# Reading a nanobody interface with a CdiI immunity protein

The target is a CdiI immunity protein domain-containing protein from Paraburkholderia, and the binder is a 125-residue nanobody. All structures and effects here come from computer prediction, with no experimental confirmation.

Target sequence: MKYYDLGQLIGGYFNEDFDYWGNTIEELVRACASGCTPEMINATVADIDRFKSDHAGNLDAAFEQEFGYQCDPTAWEQTTEAFLDKLKRLLLSE

Starting nanobody: DVQLVESGGGSVQAGGSLRLSCAASGKAWWIIQMGWFRQAPGKEREGVAAGIFQRGTLYYADSVKGRFTVSLDNAENTVYLQMNSLKPEDTALYYCAAEPRFSRRFLDPSTFDYWGQGTQVTVSS

Structure prediction before any mutation:
């Protein structure tokens, strides 16, 4: 199962070089969204929803497996679920 | 899983132009960052232009600024390098490279995991 648009957000903006773009989750999402069409934003939100649905009850391990080489939500003081919910909320406010 | 194929190389006289293409195929959907690199015989591979082409974050080597331009065709997963005002020192094997992670070290070949086979550009004086 692939999460293409979510992967673009994480891989482009939430890795060890995140501070090229900004210093907060809000700033990083805004940087990503500034180059997105509405269709790309909606696809990212759909990927988040699908990721949570696909891995209900196993979300932390699934996130680590898919994205853990780049992104650890606890570095942003978030649980995995809270992190994903925050990304979705911020994408929808664009 | 990602395959990159360069084309468009050839021989031109100094002052001429060439347009290189890099077509990405396979599982290209994880590509975040792309770049053009070149290597002349006996020299180290060096960055020409790189960045997040979809989003307009592009860096050019000083030696090619103003002469080379990158463009992108998202529908075809193809990146182009337009090379104008070519000089004999531009003679090299040109490579396309791709990376699934962002790195601020745009022109550093060590930050790229996927490479094409290269296309030869020869500029005669």
């Amino acid at each position: 199962m692939k999460y293409y648009d979510l992967g673009q957000l994480i891989g482009g903006y939430f890795n060890e070089d995140f501070d090229y773009w900004g210093n907060t989750i809000e700033e990083l999402v805004r940087a990503c969204a500034s180059g997105c069409t509405p269709e790309m934003i909606n696809a990212t939100v759909a990927d988040i929803d699908r990721f949570k649905s696909d891995h209900a009850g196993n979300l932390d391990a699934a996130f680590e497996q898919e994205f853990g080489y780049q992104c650890d939500p606890t570095a942003w003081e978030q649980t995995t679920e809270a992190f994903l919910d925050k990304l979705k909320r911020l994408l929808l406010s664009e | 899983d990602v395959q990159l194929v360069e084309s468009g190389g050839g021989s031109v006289q100094a002052g001429g132009s060439l347009r290189l293409s890099c077509a990405a195929s396979g599982k290209a959907w994880w590509i975040i960052q792309m770049g053009w690199f070149r290597q002349a015989p006996g020299k180290e591979r060096e960055g020409v232009a790189a960045g997040i082409f979809q989003r307009g974050t592009l860096y050019y080597a000083d030696s090619v600024k103003g002469r080379f331009t990158v463009s992108l065709d998202n529908a075809e997963n193809t990146v182009y390098l337009q090379m104008n005002s070519l000089k004999p020192e531009d003679t090299a094997l040109y490579y396309c490279a791709a990376e699934p992670r962002f790195s601020r070290r745009f022109l550093d070949p060590s930050t790229f995991d996927y490479w094409g086979q290269g296309t030869q550009v020869t500029v005669s004086s």

Numbering is sequential along each chain, and mutations are always in the binder.

The starting design meets a largely helical surface with all three binding loops. In CDR1, W29 through I32 lie near the target's Y4, Q8 and G11. In CDR2, I52 touches the target's W21. In CDR3, F102 rests against the target's G12, Y20 and W21, while R104 pairs with its acidic D17 and D19. This design is the first lead, and each mutant is made from and compared with the current lead.

## CDR1 and CDR3

Problem: Identify the predicted impact of W29E+I32Q+F102Q on binding strength.

Solution: Predicted strength drops sharply, and no reliable pose emerges. Polar side chains replace hydrophobic ones that covered the target's Y4, G11, G12 and W21. Lost packing is a likely cause, though no single mutation can be blamed.

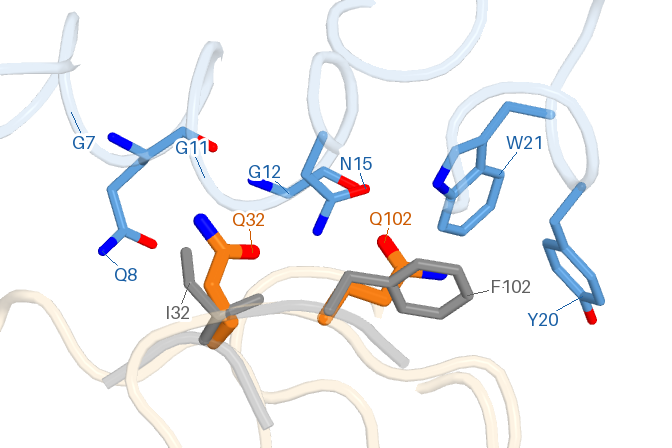
F102Q and I32Q overlaid on the earlier pose near target Q8, G11 and W21, with old side chains gray, new ones orange and target residues blue. In every panel, a dashed line is a polar contact in that particular model; the description keeps to bonds found in a majority of the models.

Problem: Is modelled complex formation favoured or disfavoured by S103R?

Solution: Disfavoured. Serine only grazed the target's D17, whereas arginine forms salt bridges with E16 and D17. However, the binder's F102 loses its backbone hydrogen bond to target N15, so the new charge pairing may come at the expense of the loop's fit.

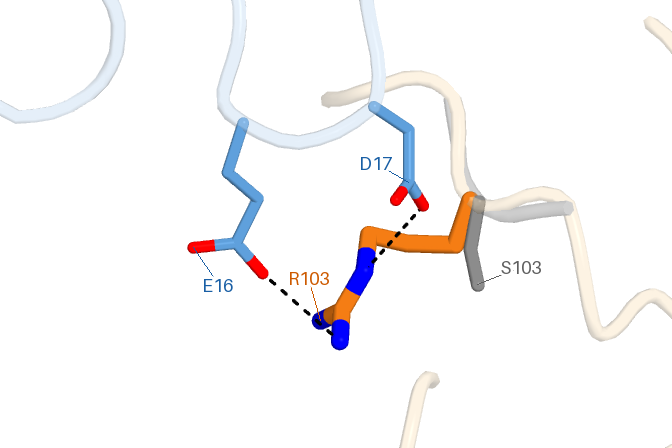
S103R beside target E16 and D17.

## CDR2 and its neighbouring loops

Problem: What is your verdict on I52L: a help, a hindrance, or neither for predicted binding?

Solution: A help, and this mutant becomes the current lead. Leucine keeps the contact with target W21 and adds Y13, perhaps because branching farther from the backbone suits these rings. The binder's R55 trades its hydrogen bond to Y13 for contact with target C36 and M40, and its Q54 gains a hydrogen bond to target Y4.

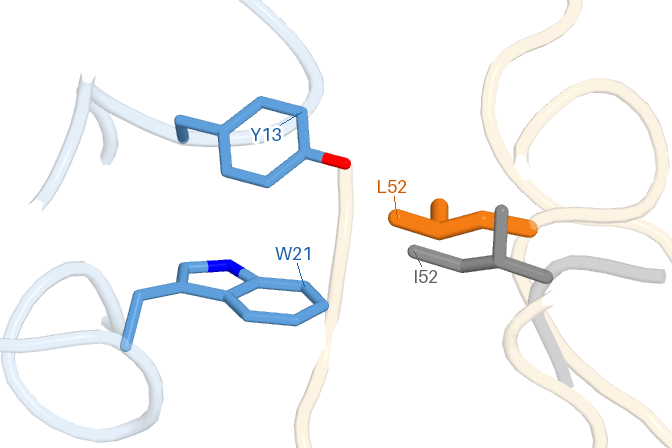
I52L beside target Y13 and W21.

Problem: How does P100I+R101E+F102E affect predicted binding strength?

Solution: It falls steeply, with no dependable pose. R101 had paired with the target's E16, and F102 lay against its D17 and aromatic rings. Glutamates here probably bring repulsion as well as poorer packing.

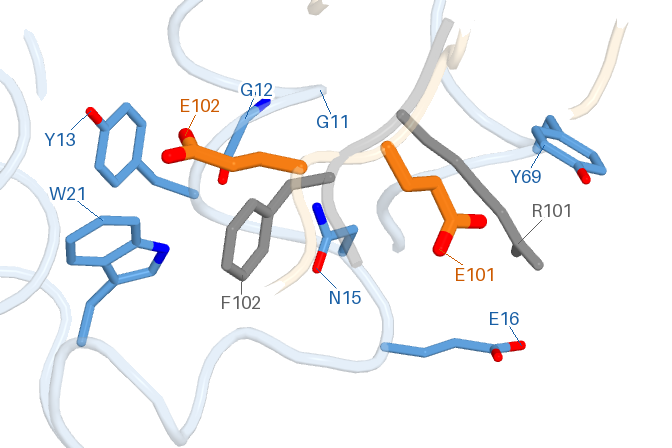
F102E and R101E near target N15, E16 and W21.

Problem: Does W30Y+Q54F+R55P favour or disfavour the modelled complex?

Solution: Neither; the result is about the same, and the lead stays. F54 spreads over the target's D5, Q8, C32, C36 and M40, P55 meets its Y13, G35 and C36, and Y30 makes no lasting contact. The added packing may be offset by the loss of F102's backbone hydrogen bonds and R101's salt bridge.

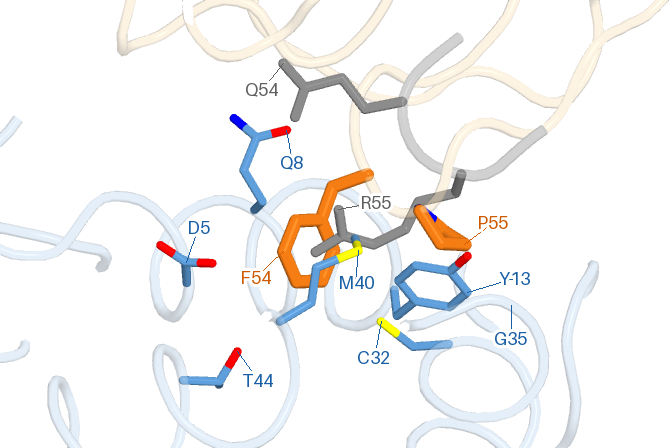
R55P and Q54F near target Q8, Y13, C32 and M40.

Problem: Is W29L+R101G+R104E a help, a hindrance, or neither in the prediction?

Solution: A major hindrance, leaving no credible pose. The mutant gives up tryptophan against the target's M1 and Y4, along with arginines facing its acidic patch. E104 would plausibly repel target D17 and D19, but its effect is not isolated.

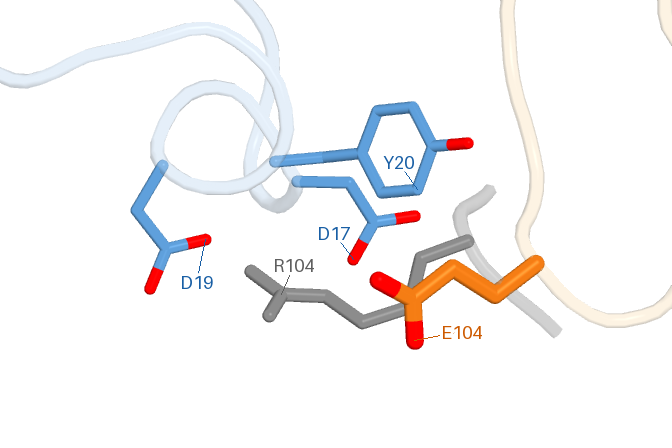
R104E beside target D17, D19 and Y20.

Problem: Identify the impact of W30Y+R55L+T57L on computed binding strength.

Solution: It decreases greatly, and the pose becomes uncertain. R55 had touched the target's C36 and M40, and T57 its W21. W30Y appeared earlier in a neutral mutant, which casts suspicion on the leucines, but the contacts offer no clear explanation.

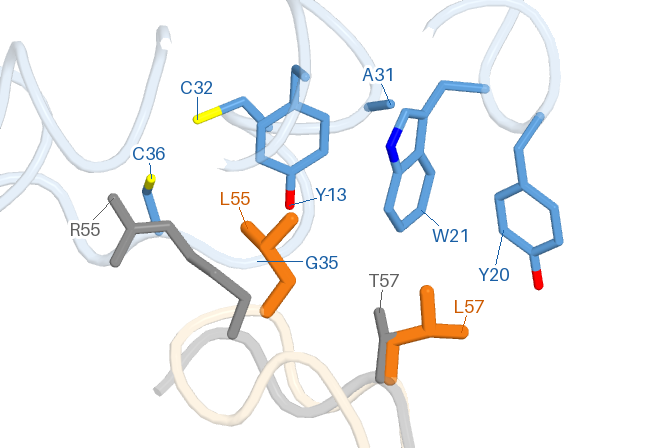
R55L and T57L overlaid on the earlier pose near target Y13, W21 and C36.

Problem: Is predicted complex formation favoured or disfavoured by L52G+F102D+F106L?

Solution: Strongly disfavoured, without a settled pose. The original residues together covered the target's Y13, Y20 and W21. Smaller or charged replacements probably leave this aromatic surface poorly matched.

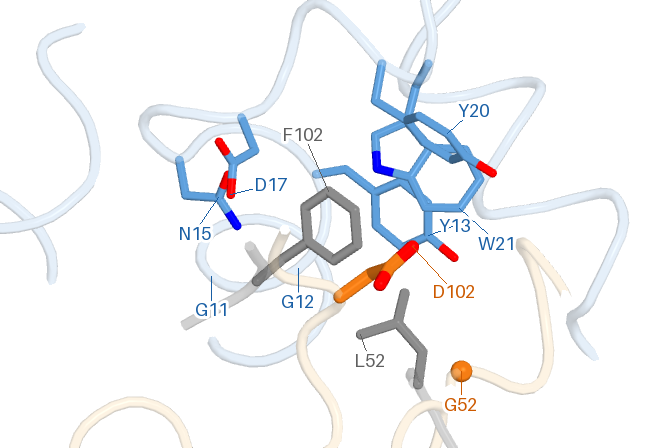
F102D and L52G near target Y13, Y20 and W21.

## Around the target's Q8 and D17

Problem: Does I32P help or hinder predicted binding, or do neither?

Solution: It hinders. Proline still touches the target's Q8 and G11, and binder Y59 gains a hydrogen bond to target Y20. But I31 loses its backbone hydrogen bond to Q8, and W29 leaves target M1, suggesting that proline's rigid ring reshapes CDR1.

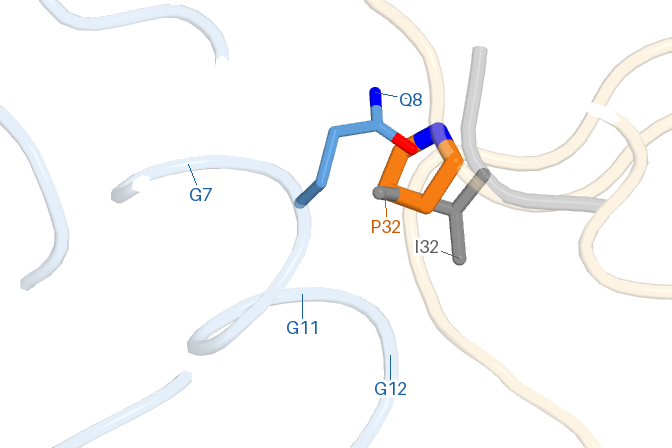
I32P near target Q8 and G11.

Problem: What does I31T+S103N+R104H do to predicted binding strength?

Solution: It lowers it greatly, and no trustworthy pose remains. Histidine is shorter than arginine and mostly uncharged, so it is unlikely to keep the salt bridges to target D17 and D19. I31, whose backbone bonded to target Q8, also changes, so the cause is unresolved.

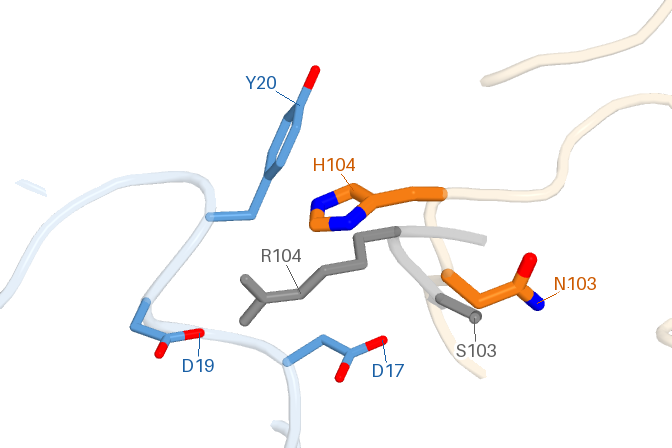
R104H and S103N near target D17, D19 and Y20.

Problem: Is the modelled complex favoured or disfavoured by R101S+F102Y+S103H?

Solution: Heavily disfavoured, with no clear placement. Tyrosine keeps the ring, but its hydroxyl may not fit where F102 met the target's G12, Y20 and W21. The lost salt bridge to target E16 or the bulkier H103 could also contribute.

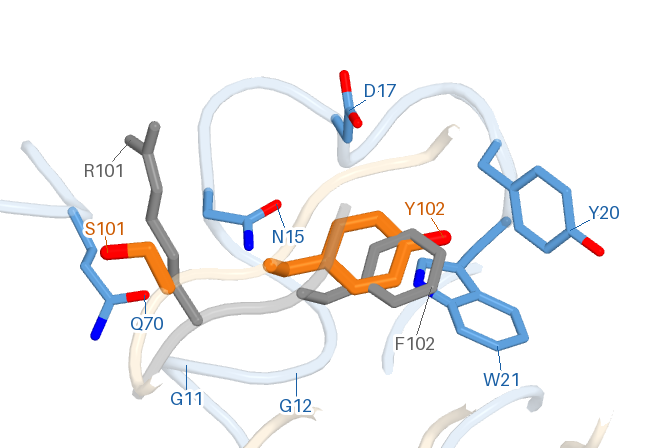
F102Y and R101S overlaid on the earlier pose near target G12, Y20 and W21.

Problem: Give your verdict on R101L+F102G+S103G for predicted binding: help, hindrance or neither?

Solution: A severe hindrance, with no convincing pose. The ring against target Y20 and W21 disappears, as does the charge facing E16. Adjacent glycines may also loosen CDR3.

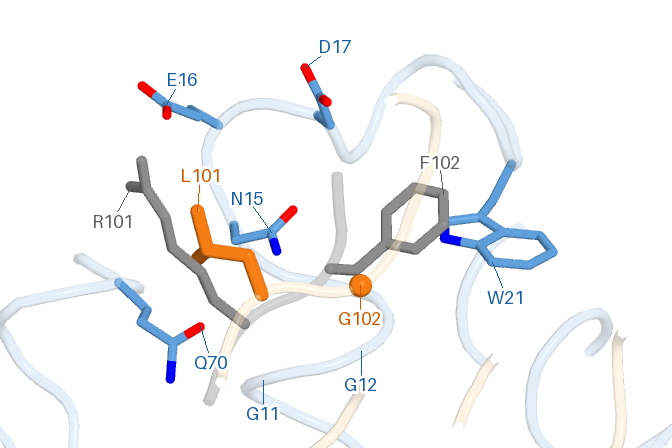
F102G and R101L overlaid on the earlier pose near target G12, E16 and W21.

## The rim and centre of the interface

Problem: Identify the predicted impact of Q54F+T57K+R101G on binding strength.

Solution: Predicted strength increases, and all three mutations pass into the new lead. K57 keeps contact with target W21, while its long side chain can reach farther, and it adds hydrogen bonds to S34 and the backbone of A31. F54 and G101 touch the target only lightly, giving up the hydrogen bond to its Y4 and the salt bridge to its E16. Lysine's new bonds are a plausible source of the gain, but the mutations are not tested separately.

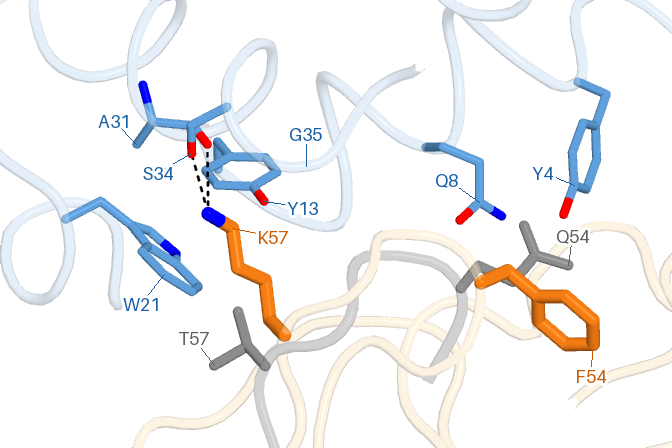
T57K and Q54F near target Y4, W21, A31 and S34.

Problem: Does I31Q favour or disfavour predicted complex formation?

Solution: It strongly disfavours it, and the pose becomes unreliable. I31 bonded to target Q8 through its backbone, which glutamine also has, so the contacts do not explain this. The hydrophobic side chain may support the shape of CDR1.

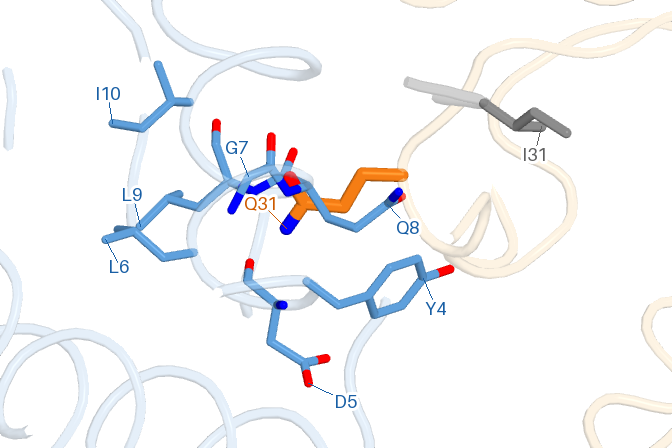
I31Q overlaid on the earlier pose near target Y4, G7 and Q8.

Problem: Is K57R+F102Q+S103D a help, a hindrance, or neither for modelled binding?

Solution: A large hindrance, with no secure pose. The mutant loses F102's ring, places an acid near the target's D17 and alters the residue bonded to its A31 and S34. Any of these could contribute.

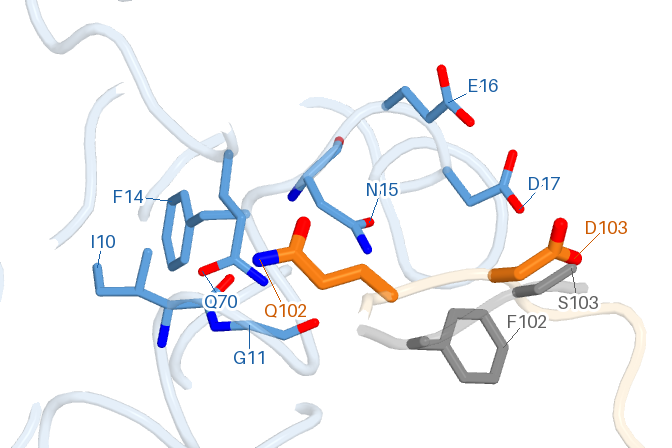
F102Q and S103D overlaid on the earlier pose near target G11, E16 and D17.

Problem: How does R104K change predicted binding strength?

Solution: It decreases. Lysine keeps the backbone hydrogen bond to target D17, the contact with Y20 and the salt bridge to D19, but loses the salt bridge to D17. Arginine's broad charged group seems better able to span the aspartates.

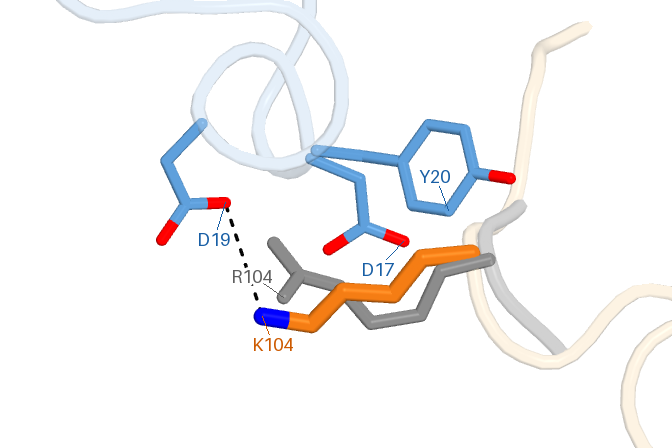
R104K beside target D17, D19 and Y20.

Problem: Is computed complex formation favoured or disfavoured by R55P?

Solution: Disfavoured. In this lead, R55 forms a salt bridge with target D5 and touches Q8. Proline instead meets target G35 and C36, and binder K57 loses its hydrogen bond to S34. F54 gains contacts, apparently too little to compensate. The earlier neutral mutant containing R55P came from a lead without these polar bonds, which may explain the difference.

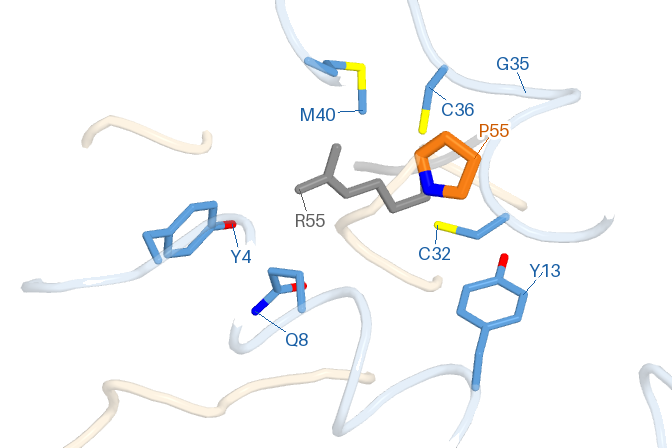
R55P near target Q8, G35 and C36.

Problem: What is your verdict on W29F+P100Q+F102I for predicted binding?

Solution: A serious hindrance, with no well-defined pose. Isoleucine is hydrophobic but lacks the flat ring that lay against target G12, Y20 and W21. Changing W29, by target M1, or freeing the backbone at P100 may matter too.

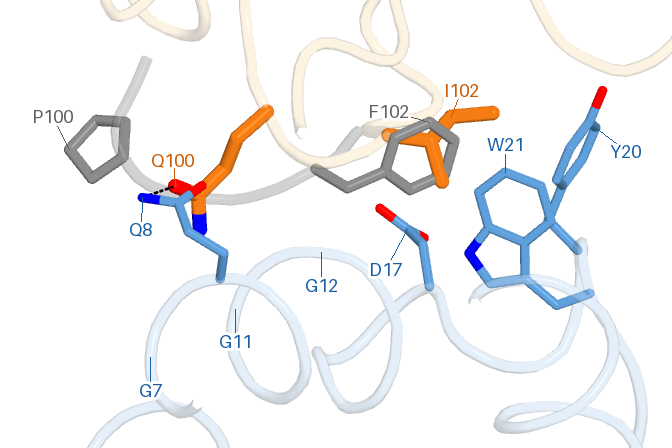
F102I and P100Q near target G12, Y20 and W21.

## What this target wants

The best design carries I52L+Q54F+T57K+R101G. It is predicted to bind better than the start, with moderate confidence in its interface.

Final nanobody: DVQLVESGGGSVQAGGSLRLSCAASGKAWWIIQMGWFRQAPGKEREGVAAGLFFRGKLYYADSVKGRFTVSLDNAENTVYLQMNSLKPEDTALYYCAAEPGFSRRFLDPSTFDYWGQGTQVTVSS

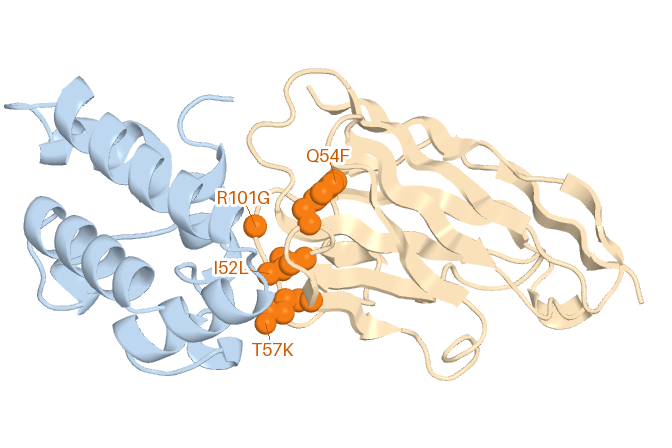
The final complex, with the target pale blue, the binder pale orange and side chains that differ from the start as orange spheres.

The predictions favour hydrophobic cover for the target's Y13, Y20 and W21, supplied by binder L52, F102 and F106. Every mutant replacing F102 fares far worse, though each also carries other mutations. Along the target's Q8 helix, they favour keeping isoleucine at binder positions 31 and 32.

Around this core, they favour well-placed positive side chains: R104 for target D17 and D19, R55 for D5, and probably K57 for A31 and S34. Extra positive charge is not automatically useful, since R103 does worse and the best design does without R101.

The predictions argue against glutamine at binder position 31, proline at 32, proline at 55 in the final design, lysine at 104 and, less certainly, acids facing the target's E16, D17 and D19.